# Mutating a helical minibinder against an NlpC/P60 protein

A loop phenylalanine, set between charged side chains and a stretch of proline and methionine, marked the binding site on the target, an NlpC/P60 domain-containing protein from Opitutaceae. All structures and binding effects described here were predicted by computation, and none was measured.

Target sequence: MKPYFHDEARRRALDADARSWVGTPFFRRGASKGPRGGVDCVMLAHELMVAAGAMTRETVFPGYSLDHAKHSTRSVMLRWILDLPQFAGRCVMVPVYEPPMPGDLVALKSGFSDHHLAVVIDFGQVVHAVERRGVIIHDIAETAFRGRVLYVLRLMEVFV

Starting binder, 86 residues: DIREASLRRLVSPAEEALENARRTGADASIDEARRFLNYLIAWSLRVLAELDAADDDDDEPDKEHFRRVNEMARYFRRLLREIAAA

Predicted complex (target, then binder):
């Protein structure tokens, strides 16, 4: 079984898509690209995975799933694994001593509830929507970011 | 050592990246293989730093792990040079 983003074209498309979100303001439950739009960390990851063909767009998903400020780390994992059947049996936990790879989902500590989500792009960069900063890209090795990493999930390709 | 073992699993992906760049000859594939190998080199240097910091004991296995990780970093650098020569 190979990672979903083992394919070079998928990695390049993800990188291009992620960069097209840069400059989008932070807005809870938003999923609208551009300087007049808005997105939060969960919805950005969702939109990137939909565009990559890794999942179909969930119309019911945002009501409970987008309010990450009320969710624990377990709730974020449970939402992706249980509420998104496209991920069922396809996600693996990546040990933190292994290099994150493009397409990996990085869960981070954020205040008390441990709720923030970033997507790995390229080799060694992340994209995420950050409150008061919007969508940004930076090196995963940045000290403030690395110290907050809780776990990493990798989407695997399902054999047919 | 678990850090060494994790890094060693990336040798085959590194070789595949080089082979894919050679097979396709596309600028995008070559550039991506370069970025991947640079990333693996940087990660290897981090592992070396961690092994060096943990070597406050006279532990021969840690010195051997350091040597093997260093050899892997040199190997990734060699693969990177092979892409540049293409």
């Amino acid at each position: 079984m190979k990672p979903y983003f083992h394919d070079e074209a998928r990695r390049r498309a993800l990188d291009a898509d992620a960069r097209s979100w840069v400059g989008t303001p932070f807005f809870r439950r938003g999923a609208s690209k551009g300087p007049r739009g808005g997105v939060d960390c969960v919805m950005l990851a969702h939109e990137l995975m939909v565009a990559a063909g890794a999942m179909t767009r969930e119309t019911v998903f945002p009501g409970y799933s987008l309010d990450h400020a009320k969710h624990s780390t377990r709730s974020v994992m449970l939402r992706w694994i249980l509420d998104l059947p496209q991920f069922a049996g396809r996600c693996v936990m990546v040990p933190v001593y292994e290099p994150p790879m493009p397409g990996d989902l990085v869960a981070l500590k954020s205040g008390f509830s441990d709720h923030h989500l970033a997507v790995v792009i390229d080799f060694g960069q992340v994209v995420h929507a950050v409150e008061r900063r919007g969508v940004i890209i930076h090196d995963i090795a940045e000290t403030a970011f690395r110290g907050r990493v809780l776990y990493v999930l990798r989407l695997m390709e399902v054999f047919v | 050592d678990i850090r060494e073992a994790s890094l060693r699993r990336l040798v085959s992906p590194a070789e595949e990246a080089l082979e894919n760049a050679r097979r396709t000859g596309a600028d995008a594939s070559i550039d991506e293989a370069r970025r991947f190998l640079n990333y693996l080199i940087a990660w290897s240097l981090r592992v070396l730093a961690e092994l060096d910091a943990a070597d406050d004991d006279d532990d021969e296995p840690d010195k051997e792990h350091f040597r093997r990780v260093n050899e892997m970093a040199r190997y990734f650098r060699r693969l990177l040079r092979e892409i540049a020569a293409a």

That phenylalanine was Phe123. Two binder helices covered it, along with the target's loop from Tyr97 to Met101 and its helical residues Glu8, Arg11 and Arg12. At each step, a script mutated the best design so far.

1. Binder Ala17, which had no steady target contact from its place in the first helix, was mutated to Phe. The variant ranked higher and was carried forward. The new ring lay against target Arg11, Met101 and Phe123, probably covering nonpolar surface that a methyl group could not reach.

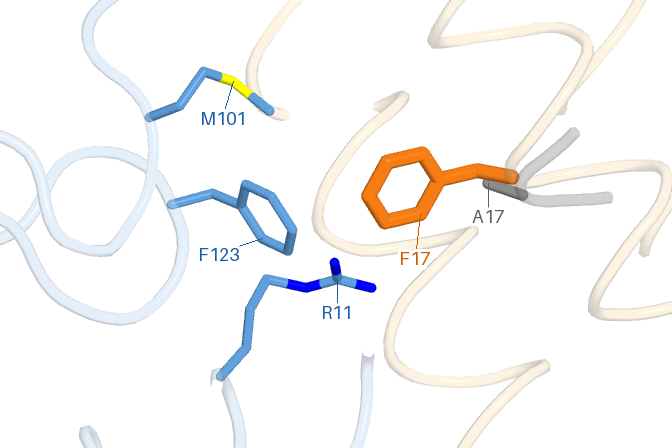
Ala17 to Phe beside target Arg11, Met101 and Phe123, with the old side chain gray, the new one orange and target residues blue. Only one of the repeated predictions is pictured each time, with dashes for its possible hydrogen bonds; only those that persist from model to model count as bonds in the text.

2. Binder Phe17 to Ile came with Leu40 to Ala in the second helix. The ring had touched target Arg11, Met101 and Phe123, and the leucine Pro99. This pair greatly underperformed in silico. Ile17 only grazed target Arg11 and Phe123, and Ala40 kept no steady contact. Either loss of nonpolar bulk could have been responsible.

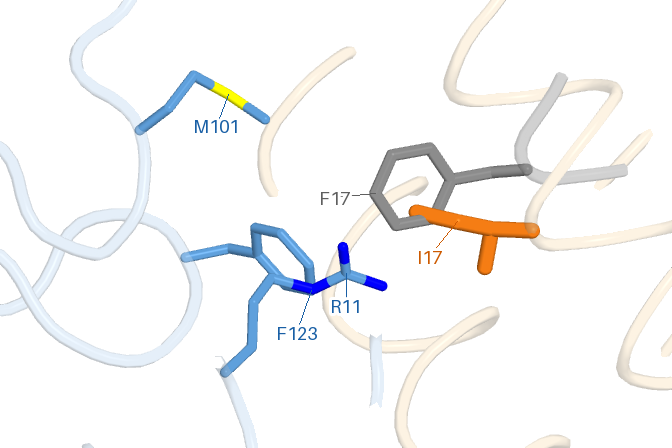
Phe17 to Ile, with target Arg11, Met101 and Phe123.

3. Leu7 to Val and Leu40 to Lys altered two binder leucines, the first brushing target Pro99 and the second resting on it. The design ranked far lower and could not be placed reliably on the target. A charge in nonpolar surroundings was a plausible cause, though neither mutation was tried alone.

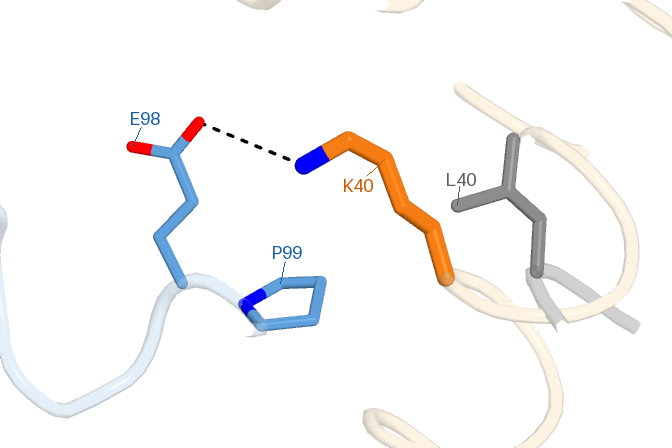
Leu40 to Lys, with target Glu98 and Pro99.

4. Binder Pro13 to Ala was paired with Phe36 to Ala. The proline had no steady partner, while the ring lay against target Met101 and Phe123. The variant outperformed its parent in silico and became the best design so far. Ala13 made no steady contact, and Ala36 still touched target Phe123. Binder Tyr39 gained packing against target Pro100 and Met101, and binder Ser6 a hydrogen bond to target Glu98, although binder Leu40 and Trp43 lost some packing. Removing proline may have steadied the first helix, or removing the ring may have let the second settle.

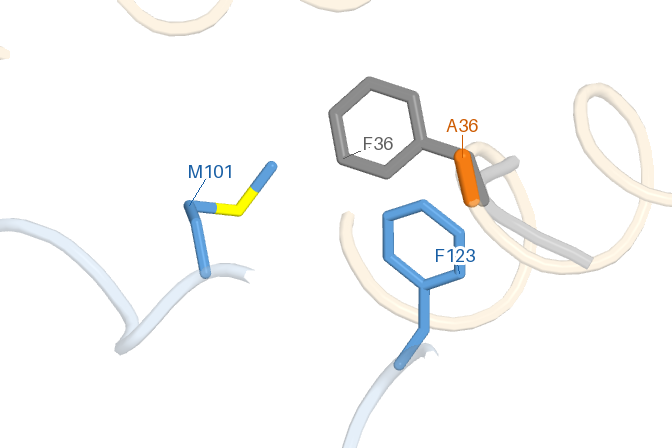
Phe36 to Ala, with target Met101 and Phe123.

5. Arg9 to Lys changed the binder's salt-bridge partner for target Glu98, and Ala36 to Glu its contact with target Phe123. The result ranked far lower, with no trustworthy binding arrangement. A carboxylate beside an aromatic ring and near target Asp122 seemed the likelier problem, since lysine preserved the original charge.

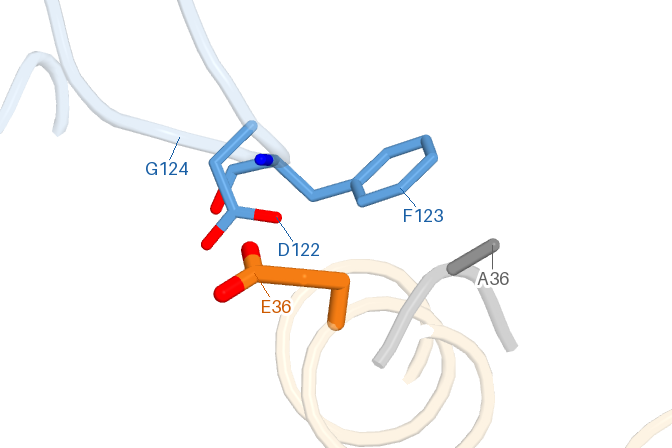
Ala36 to Glu, overlaid on the earlier pose, with target Asp122, Phe123 and Gly124.

6. Binder Arg3, which leaned on target Tyr97, was mutated to Leu. The ranking hardly moved, and the mutation was not kept. Leucine met the same ring, suggesting that this contact needed no charge, while other contacts came and went nearby.

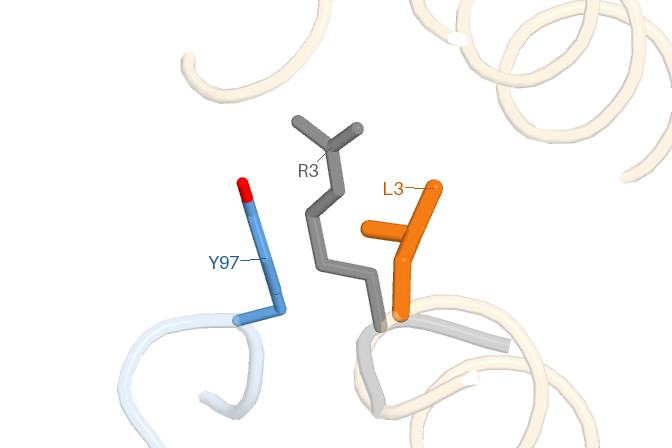
Arg3 to Leu, with target Tyr97.

7. Ala28 to Ser and Trp43 to Val both fell in the binder's second helix. The alanine had skimmed target Glu8 and Arg12, and the tryptophan had spanned target Tyr97, Glu98 and Pro99. In silico, the variant underperformed by a wide margin. Its placement was uncertain, perhaps because valine was too small to replace the broad indole ring.

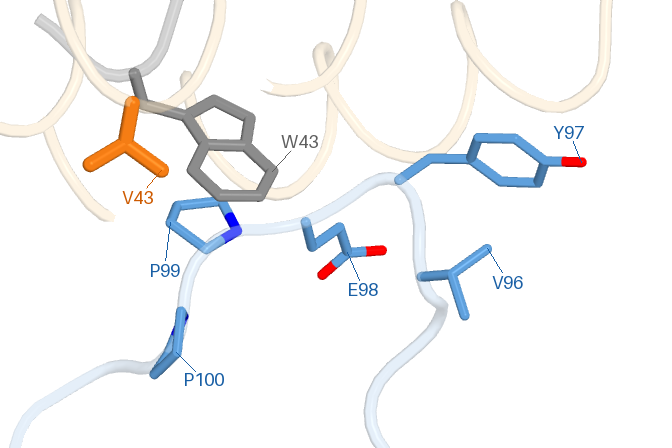
Trp43 to Val, overlaid on the earlier pose, with target Val96 through Pro100.

8. Binder Ile2 to Glu, at a contact with target Tyr97, accompanied Ala26 to Lys, at a loop position with no steady partner. Together they ranked far lower. Glu2 scarcely reached the tyrosine, Lys26 found no partner, and the binder shifted, losing packing against target Arg11, Asp122 and Ile140. Trading a nonpolar contact for a charge may have contributed.

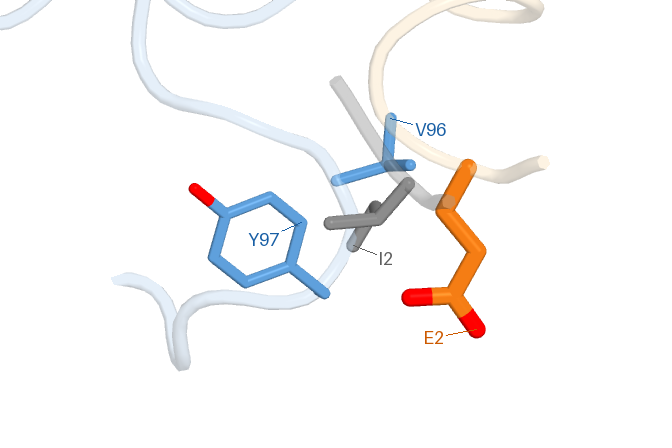
Ile2 to Glu, with the old binder overlaid on the new pose beside target Val96 and Tyr97.

9. Binder Ala28 to Ser was tried alone, where alanine had lightly touched target Glu8 and Arg12. It ranked about level with the best design so far and was not adopted. Serine formed a hydrogen bond to target Arg12, possibly worth little in competition with water. This tolerance pointed to Trp43 to Val as the damaging mutation in step 7.

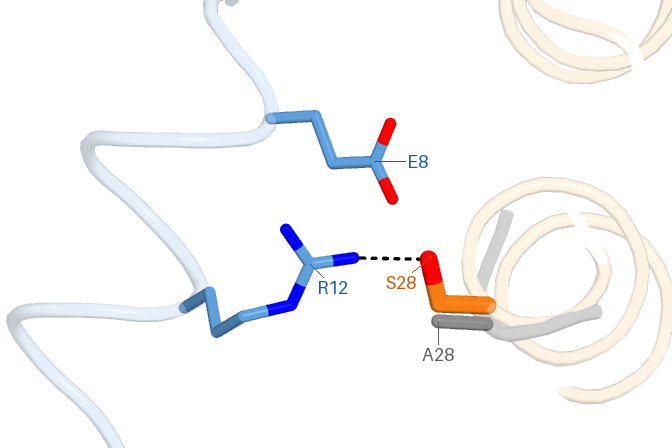
Ala28 to Ser, with target Glu8 and Arg12.

10. Ile2 to Glu and Trp43 to Asp replaced two binder contacts with target Tyr97, the tryptophan also covering Glu98 and Pro99. The design fell far lower in the ranking, and no dependable complex emerged. Both mutations removed nonpolar surface and added negative charge, which target Glu98 may have repelled.

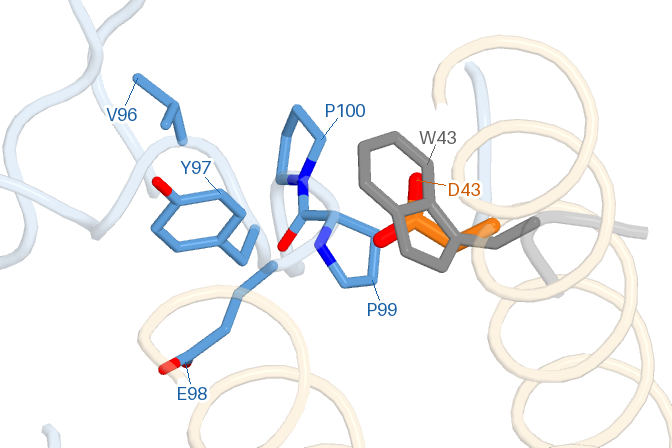
Trp43 to Asp, overlaid on the earlier pose, with target Val96 through Pro100.

11. Binder Phe17, seated against target Arg11, Met101 and Phe123, was mutated to His. This single mutation underperformed severely in silico, leaving the binding arrangement unresolved. Histidine, though aromatic, was probably too polar for the patch.

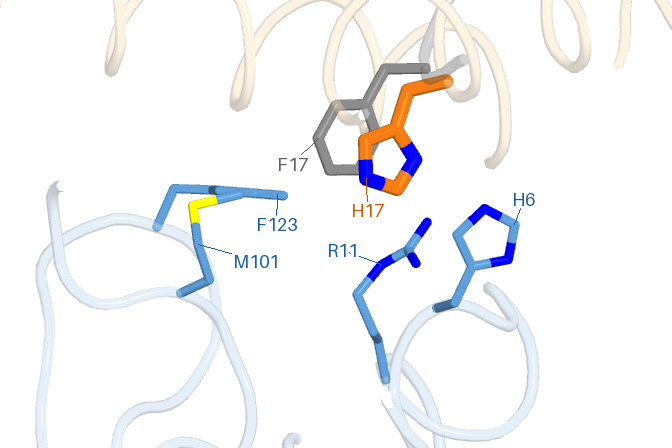
Phe17 to His, overlaid on the earlier pose, with target His6, Arg11, Met101 and Phe123.

12. Binder Arg9, salt-bridged to target Glu98, was mutated to Asn. The rank was essentially unchanged, so arginine stayed. Asparagine touched and hydrogen-bonded to the same glutamate, suggesting that a neutral polar partner sufficed.

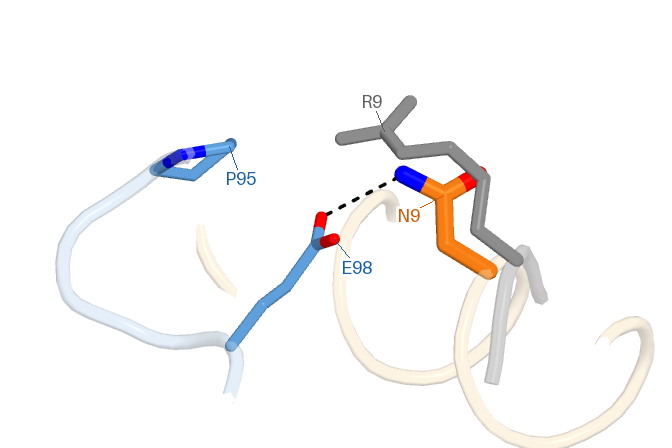
Arg9 to Asn, with target Pro95 and Glu98.

13. Binder Asn20 to Gln was combined with Leu40 to Ile. The asparagine had hydrogen-bonded to target Glu8, while the leucine by now only brushed target Pro99. The combination ranked far lower. Gln20 bonded instead to target Arg11 and the His6 backbone, and Ile40 grazed target Pro99 and Met101. These contacts did not readily explain so large a drop.

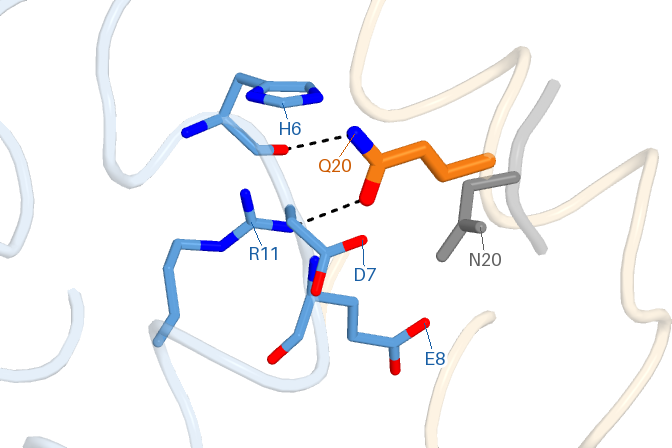
Asn20 to Gln, with target His6, Asp7, Glu8 and Arg11.

14. Binder Ala36 to Phe, next to target Phe123, came with Trp43 to Asp, over target Tyr97, Glu98 and Pro99. The variant heavily underperformed in silico. It adopted a different pose, with Phe36 against target Leu78 and Tyr151, and Asp43 against target Met93. Because earlier designs had occupied the original site with Phe36, losing the tryptophan was the likelier cause.

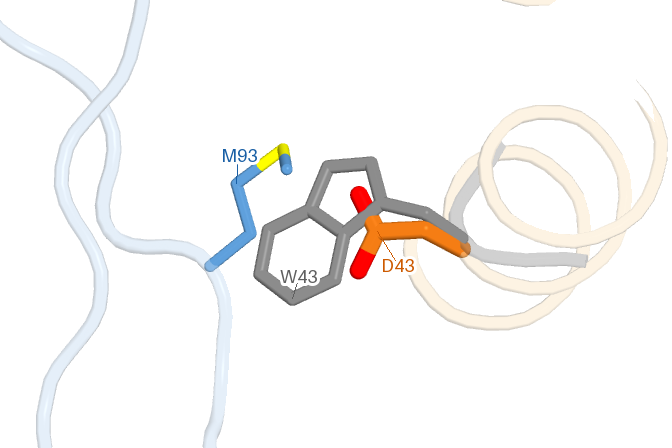
Trp43 to Asp, with the old binder overlaid on the new pose beside target Met93.

15. Binder Phe17 to Leu was joined by Ser29 to Asp. The ring had met target Arg11, Met101 and Phe123, and the serine had hydrogen-bonded to target Glu8. This design ranked lower. Leu17 retained only target Phe123, while Asp29 formed a salt bridge with target Arg12 but sat close to Glu8. Repulsion between the acids may have outweighed the new bridge.

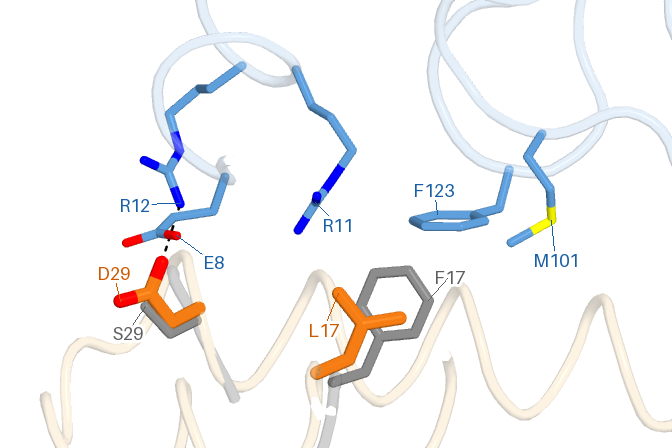
Phe17 to Leu and Ser29 to Asp, with target Glu8, Arg11, Arg12, Met101 and Phe123.

16. Glu16 to Asn and Trp43 to Leu changed, respectively, the binder's hydrogen-bond partner for target His6 and its cover over target Tyr97, Glu98 and Pro99. The pair ranked far lower and gave no convincing pose. Even a sizeable aliphatic group may have been a poor substitute for indole, although Asn16 could have shared the blame.

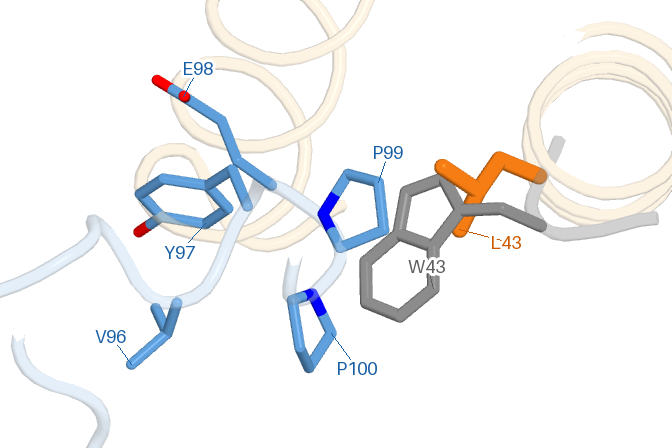
Trp43 to Leu, overlaid on the earlier pose, with target Val96 through Pro100.

17. Binder Phe17 to Leu was made alone, at the contact with target Arg11, Met101 and Phe123. It performed about equally in silico and was not retained. Leucine touched only target Phe123, yet apparently supplied enough nonpolar bulk. That implicated Ser29 to Asp in the decline at step 15, at least in that pairing.

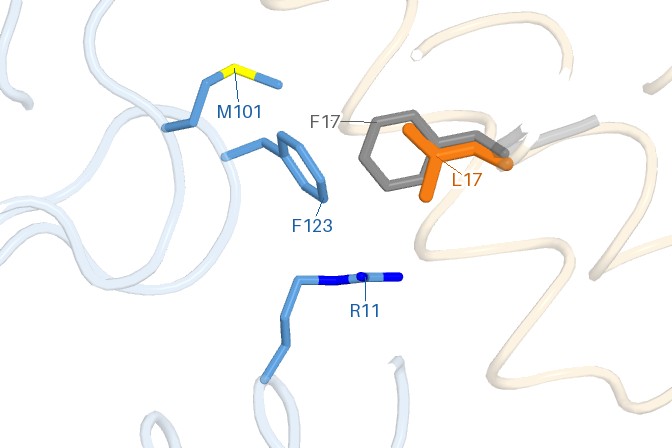
Phe17 to Leu, with target Arg11, Met101 and Phe123.

The best design overall came from step 4 and carried Pro13 to Ala, Ala17 to Phe and Phe36 to Ala. It ranked far higher than the start, with a confidently predicted interface.

Final sequence: DIREASLRRLVSAAEEFLENARRTGADASIDEARRALNYLIAWSLRVLAELDAADDDDDEPDKEHFRRVNEMARYFRRLLREIAAA

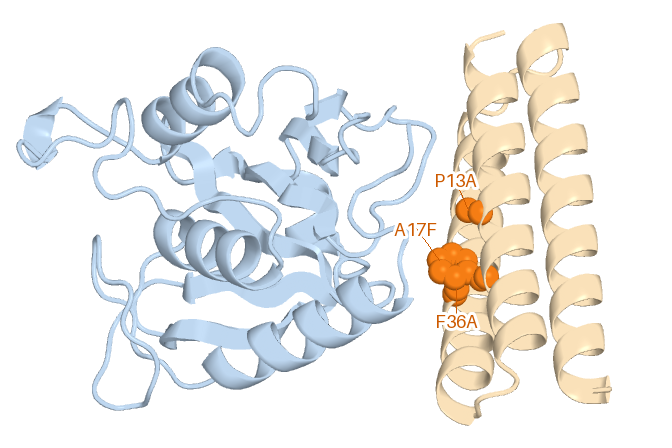
The final complex, with the target pale blue, the binder pale orange and side chains that differ from the start as orange spheres.

For this target, the predictions favored a substantial nonpolar side chain at binder position 17, against target Phe123: Phe or Leu served, whereas Ala offered less and His much less. They also favored Trp43 across target Tyr97 to Pro99. Every variant lacking Trp43 or Leu40 ranked far lower, though each carried a second mutation. Alanines at binder positions 13 and 36 were favored as a pair, with binder Tyr39, itself never varied, packed broadly across the target's loops.

Around this core, the preferred model had binder Asn20 and Ser29 hydrogen-bonded to target Glu8, and binder Glu32, Arg35 and Glu50 salt-bridged to target Arg11, Asp122 and Arg146, respectively. Binder positions 3, 9 and 28 each tolerated a substitution. On the evidence of paired mutations, predicted binding was best served by keeping charges out of positions 2, 36, 40 and 43, and by avoiding an acid at position 29, beside target Glu8.